# A minibinder against the acidic face of TsaE

One glutamate stands out on the bacterial tRNA threonylcarbamoyladenosine biosynthesis protein TsaE: side chains from both helices of a 65-residue minibinder converge on it.

Target sequence: MKRESSYIEIITSSAQQTKELACLIGGKLKKGDILALSGELGSGKTCFVSGLARGLGIGEEYKITSPTFTLINEYPGRCNLYHFDVYRLSGCAEFEELGYEEYFWGDGIVAIEWAEKIAPILPPSIFSIQFDYIDENRRKIRINGLAGRVKELARDLGTEVG

Starting binder: NEAYIAMLQRFIRKRIELRALHIRKYRALRAAPDGDPEQIMMHANLIQHHIHRAPIHRRQLAAAQ

Structure prediction before any mutation:
């Protein structure tokens, strides 16, 4: 029997609101969670990851930036945050050469920017987060995942599931 | 937990293999007259990343035994 999926959609009006949303979500993440982030450049993906880091208790001395050339950045918090940016990879074959499996099956949280480029590798039970540009200040953030997990987030955020 | 220990040993072996791979790619790009600077930087960072990870897996393995 296939487990059900659900989603929530939230419109944010500033980078700060995006970080605050992500901070609340980060507080509810569990070891082994993977967040696949998709959206255009400047749509708020890295801002969202910085908010996740705060929700995981990662100290402010850690500057959260997109790992353009490092490909993987690690940050210590309640559990480790592994921040991937796969924009510069040609696809799944180069991603395999990172040794990604230890992070996916490891003891922390994985956040992947540009995750659509490695879609075949992604496990089925993950959070998929789509960032859409509405206008200069507003972003639409859709969070898909297992229905039980998404309903829990929706309750904590005071919003309705789809 | 035999399955967890086996998994950690597999990660340690993979880390060694990947470090060697990226060292080879780094050296080849550095030797080439037209080596891509972005690729050189990527492989250098991956070598450093794999070096950083090795002690972590060793500590995890020791703690599991």
């Amino acid at each position: 029997m296939k487990r059900e999926s659900s989603y929530i959609e939230i419109i944010t009006s500033s980078a700060q609101q995006t970080k605050e949303l992500a901070c609340l979500i980060g507080g509810k993440l569990k070891k082994g969670d993977i967040l696949a982030l998709s959206g255009e450049l400047g749509s708020g993906k890295t801002c969202f990851v910085s908010g996740l880091a705060r929700g995981l208790g990662i100290g402010e001395e850690y500057k959260i930036t997109s790992p353009t050339f490092t490909l993987i950045n690690e940050y210590p918090g309640r559990c480790n945050l592994y921040h991937f940016d796969v924009y510069r990879l040609s696809g799944c074959a180069e991603f395999e050469e990172l040794g990604y499996e230890e992070y996916f099956w490891g003891d922390g949280i994985v956040a992947i920017e540009w995750a659509e480029k490695i879609a075949p590798i992604l496990p089925p039970s993950i959070f998929s987060i789509q960032f859409d540009y509405i206008d200069e200040n507003r972003r639409k953030i859709r969070i898909n995942g297992l229905a039980g997990r998404v309903k829990e987030l929706a309750r904590d955020l005071g919003t309705e599931v789809g | 937990n035999e399955a967890y220990i086996a998994m950690l040993q597999r990660f340690i072996r993979k880390r060694i293999e990947l470090r060697a791979l990226h060292i080879r790619k780094y050296r080849a790009l550095r030797a080439a007259p037209d080596g891509d600077p972005e690729q050189i930087m990527m492989h250098a960072n991956l070598i450093q990343h794999h070096i950083h990870r090795a002690p972590i897996h060793r500590r995890q393995l020791a703690a599991a035994q």

That glutamate is E102. The target site also holds the acidic E74, E97 and E101, and a loop patch of F69, T70, L71 and R88. Residues numbered 69 and above are the target's, and lower numbers are the binder's. All structures and outcomes here come from computational prediction and assessment of the interface, not from measurement.

## Salt bridges and the E97 region

The first design puts K25R and R53K into the starting binder, where K25 pairs with target E97, and R53 bridges E74 and E102 while resting on Y103. The mutant should bind less avidly than the start, which remains the running best. It has no reliable pose, but lysine may be unable to span two carboxylates as arginine does.

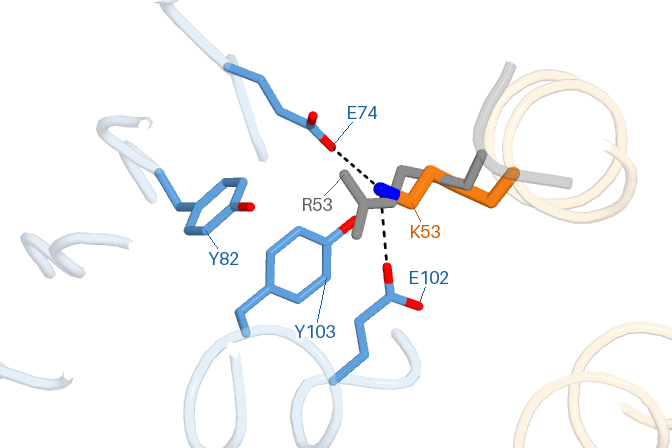
R53K is shown with target E74, Y82, E102 and Y103, with the old side chain gray, the new one orange and target residues blue. Here and below, any dashes link polar atoms that lie close in one sampled model; a bond that most other predictions lack is treated as absent in the text.

Next come F11R and H22F in helix 1. F11 lies against target E102, and H22 hydrogen-bonds to the E97 backbone. Under these mutations, predicted affinity drops sharply, and the binder's placement becomes uncertain. Phenylalanine cannot make histidine's hydrogen bond, a plausible cause, though neither mutation is tested alone.

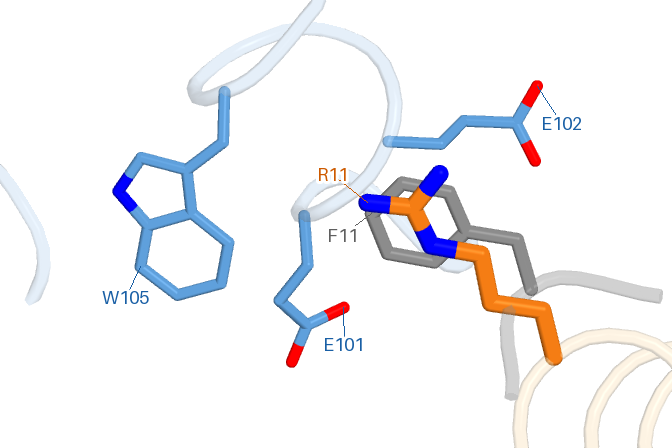
F11R is shown beside target E101, E102 and W105.

## Around the F69 loop

M42R and N45H alter helix 2, where M42 touches target L71, and N45 hydrogen-bonds to the F69 backbone and contacts T70. If both are applied, binding is expected to stay about flat. R42 still meets L71, presumably through its aliphatic stem, and H45 keeps T70 but loses the hydrogen bond. The contacts do not explain why that loss goes unpunished. Neither mutation is kept.

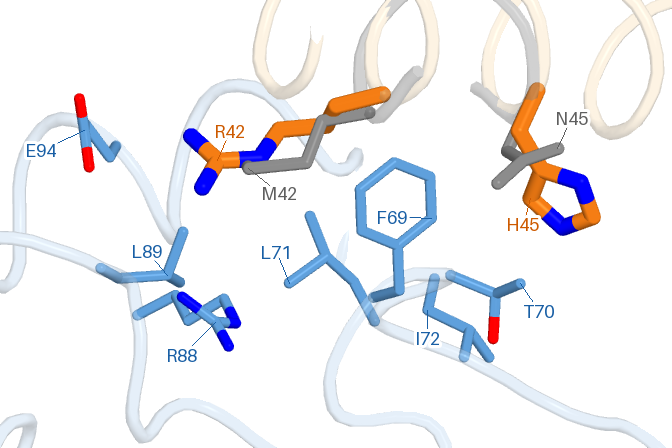
M42R and N45H appear among target F69, T70, L71 and R88.

L21Y replaces a helix 1 leucine touching target E97, and E38K replaces a helix 2 glutamate that leans on F69 and pairs with R88. Together they render the binder less potent in the prediction. No dependable pose emerges. A lysine facing R88 would probably be repelled, and the bulkier tyrosine may also contribute.

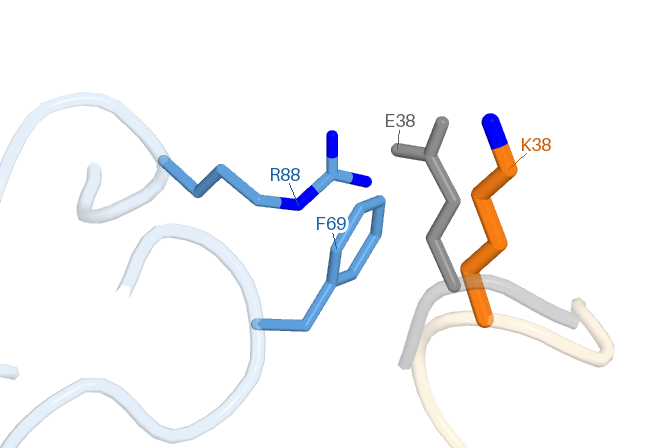
E38K is drawn with target F69 and R88.

M42L and H57Y change opposite ends of the helix 2 contact surface. M42 sits on target L71, while H57 touches and hydrogen-bonds to E102. This mutant should bind less avidly than the running best. Its contacts are unresolved, so a poor fit of the branched leucine or the larger tyrosine is only a guess.

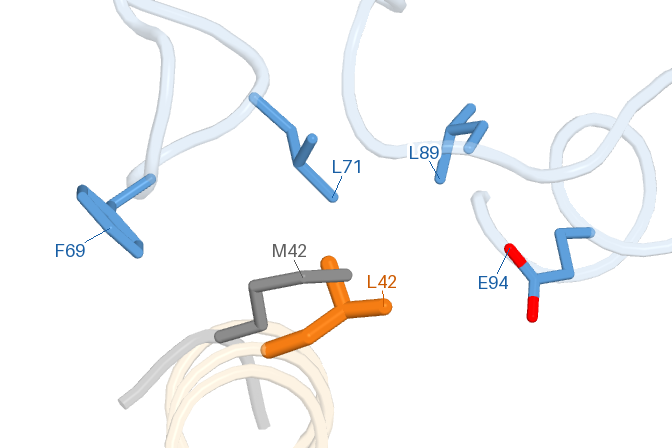
M42L appears near target F69, L71, L89 and E94.

F11W enlarges the helix 1 ring lying on target E102, and M41Q makes a helix 2 contact with F69 polar. Under this pair, computed affinity holds roughly steady, and the running best is unchanged. W11 stays against E102, while Q41 has no lasting target contact. Position 41 may therefore contribute little, unless tryptophan offsets the loss.

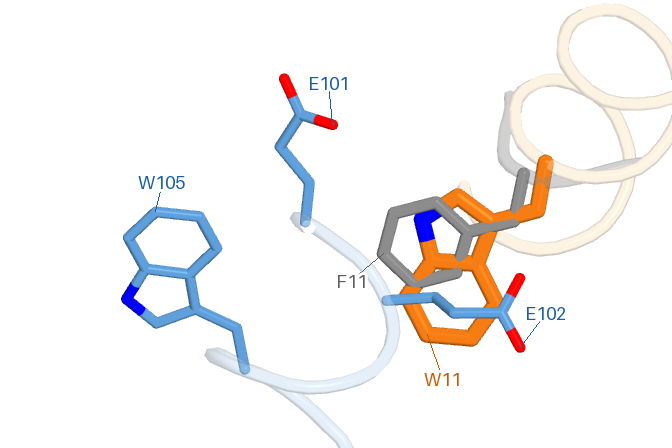
F11W is shown with target E101, E102 and W105.

## Facing E74 and E97

L18P removes a helix 1 leucine that touches target E97, while R53Q removes the arginine linking E74, E102 and Y103. If they are applied, binding is predicted to fall, and the complex cannot be modelled with confidence. Proline probably distorts the helix, and neutral glutamine cannot form salt bridges, so either could be responsible.

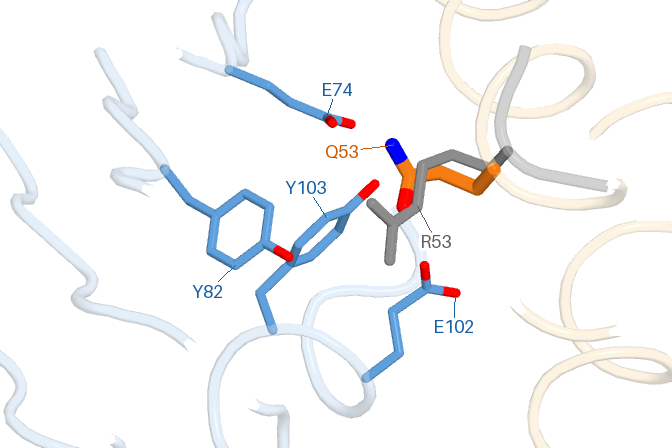
R53Q is laid onto the earlier design's pose, beside target E74, Y82, E102 and Y103.

K25R returns, now with H52Y. K25 pairs with target E97, and H52 in helix 2 only grazes E74. The mutations leave predicted potency about where it was and are not kept. R25 preserves the salt bridge, and Y52 remains marginal. Either positive side chain seems to serve at 25, which points to R53K as the likelier problem in the first design.

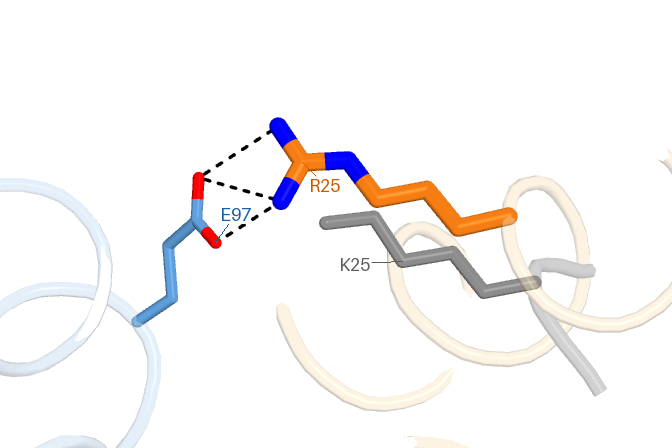
K25R is drawn with target E97.

N45T and R53Y replace two polar contacts of helix 2: N45 with the target's F69 backbone and T70, and R53 with E74, E102 and Y103. The mutant should bind less avidly than the running best. No trustworthy pose is available. Threonine may be too short to reach the backbone, and tyrosine lacks the charge that suits the two glutamates.

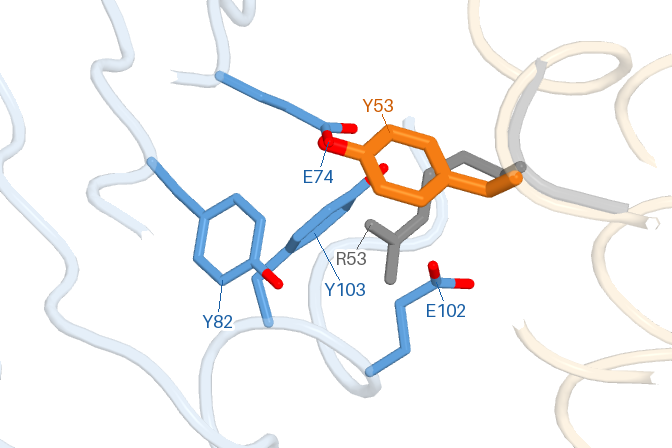
R53Y is overlaid on the earlier design's pose, with target E74, Y82, E102 and Y103.

## R88, E102 and Y103

R15K and E38D shorten two side chains without changing their charges. R15 in helix 1 pairs with target E102, and E38 contacts F69 and pairs with R88. Under these mutations, predicted affinity goes up, and this design becomes the running best. Both salt bridges and the F69 contact survive, and D38 and M42 now also press against R88. Shorter side chains may let the surfaces sit closer, although the credit cannot be divided.

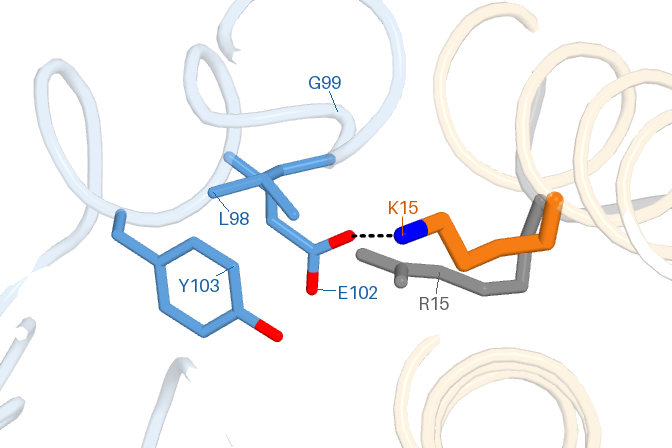
R15K appears with target L98, G99, E102 and Y103.

On that background come K15S and H49F. K15 pairs with target E102, while H49 in helix 2 touches I72 and hydrogen-bonds to Y103. If both are applied, binding is expected to fall steeply. The model settles on no convincing pose. Serine has no charge and phenylalanine no hydrogen-bonding group, so two polar links are probably lost at once.

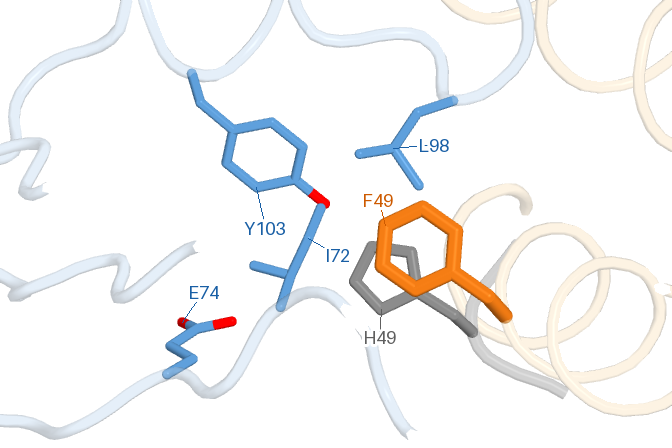
H49F is shown among target I72, E74, L98 and Y103.

F11R is now paired with H49N. In the running best, F11 lies across target E101 and E102, and H49 meets I72 and Y103. The pair renders the binder more potent in the prediction, and both mutations carry forward. R11 touches only E102, and N49 keeps the Y103 hydrogen bond while giving up I72. These contacts do not explain the gain, though added positive charge may suit the acidic surface. That R11 is tolerated here casts more suspicion on the earlier H22F.

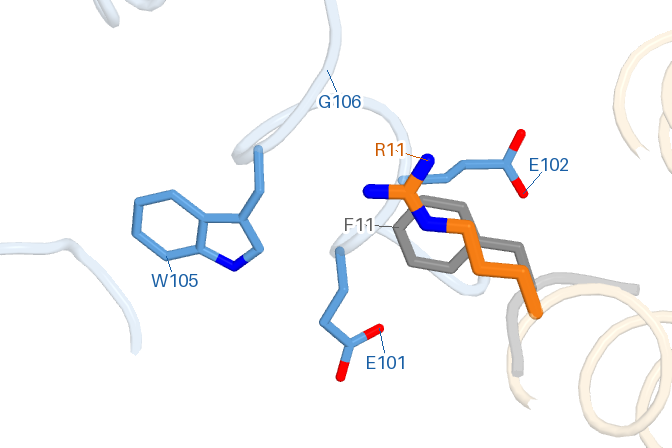
F11R is drawn beside target E101, E102, W105 and G106.

## Along both binder helices

R11F restores the ring where R11 touches target E102, and N45H replaces the asparagine at the F69 backbone and T70. This mutant should bind less avidly than the running best. F11 regains E101 alongside E102, but H45 contacts only T70. The missing backbone hydrogen bond is the likely cost, though N45H showed no net penalty in the company of M42R.

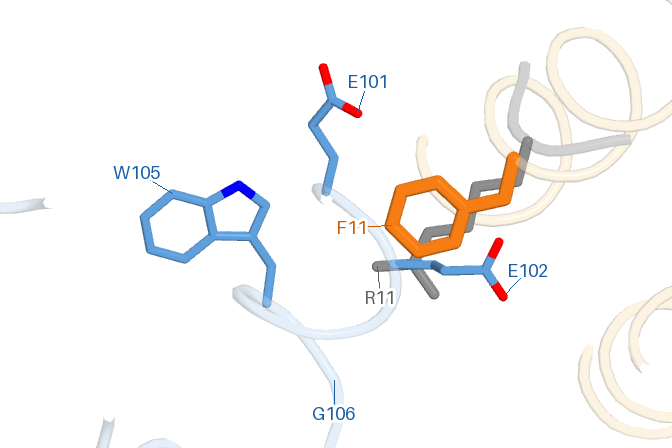
R11F appears with target E101, E102, W105 and G106.

L18Y and K25H both face target E97, which L18 touches and K25 holds in a salt bridge. Under these mutations, computed affinity goes far down, leaving no well-defined pose. Histidine is mostly neutral and probably gives up the salt bridge, while tyrosine may crowd the target helix.

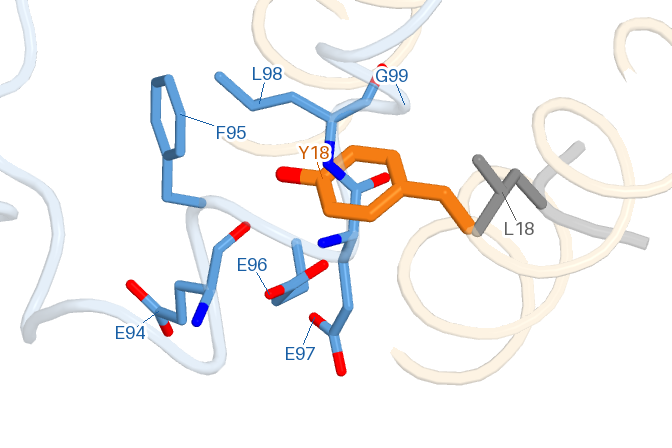
L18Y is laid onto the earlier design's pose, near target E94, F95, E96, E97, L98 and G99.

K15R accompanies another N45H. K15 lies against target E102 and pairs with it, and N45 engages the F69 backbone and T70. If these are applied, binding is predicted to go down. R15 keeps the salt bridge and adds a hydrogen bond to Y103, while H45 touches F69 and T70 without bonding to the backbone. That shared loss again implicates N45H, though undoing R15K may also matter.

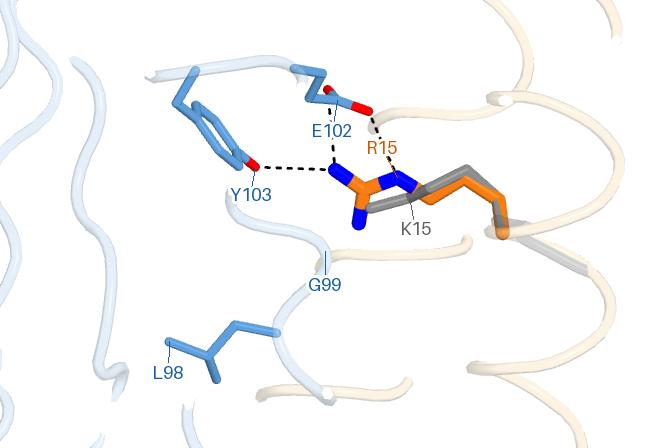
K15R is shown with target L98, G99, E102 and Y103.

R11F and H57L change one residue on each helix. Both old side chains touch target E102, and H57 also hydrogen-bonds to it. The pair is predicted to render the binder far more potent, and both mutations are kept. F11 now covers E101, E102 and W105, and L57 stays against E102 without the hydrogen bond. Elsewhere, H52 gains a hydrogen bond to E74, and R53 adds packing against E102. Nonpolar side chains around the E102 salt bridges may seat the helices better, but neither mutation can claim the gain alone.

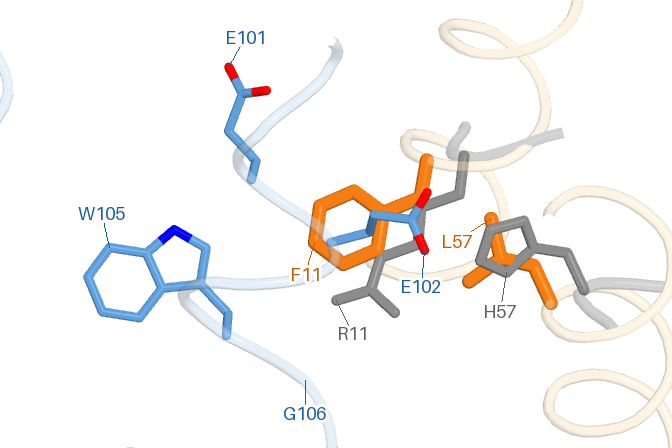
R11F and H57L are drawn with target E101, E102, W105 and G106.

## The whole interface

The best design overall carries R15K, E38D, H49N and H57L, with position 11 back to phenylalanine. Its modelled interface is confident, and it is predicted to bind far better than the start.

Final binder: NEAYIAMLQRFIRKKIELRALHIRKYRALRAAPDGDPDQIMMHANLIQNHIHRAPILRRQLAAAQ

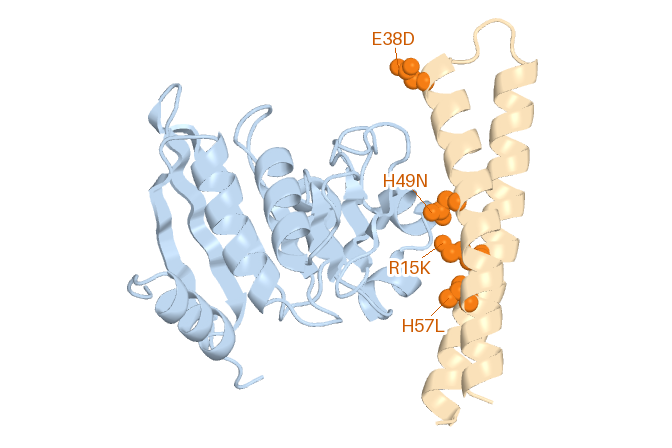
The whole final complex shows the target in pale blue and the binder in pale orange, with side chains that differ from the start as orange spheres.

The predictions favor a binder that meets the target's glutamates with positive charge: K14 at E101, K15 at E102, lysine or arginine at 25 for E97, and R53 between E74 and E102. Target R88 calls for the opposite, an acid at 38, with aspartate in the best design.

They also favor hydrogen bonds to the target backbone, from H22 to E97 and N45 to F69, joined in the final model by H50 to L98. Position 49 appears to need a polar partner for Y103. Nonpolar side chains surround these links, with F11 and L57 at E102, L18 and L21 at E97, and M42 and L46 at L71. Position 11 accepts several large side chains, and 41 and 52 seem tolerant.

Because the mutations come in pairs, the warnings are inferences. The predictions argue against replacing R53, removing the charge at 15 or 25, reversing it at 38, or sacrificing the hydrogen bonds at 22, 45 and 49. They likewise disfavor designs with proline at 18 or tyrosine in place of the leucines facing E97.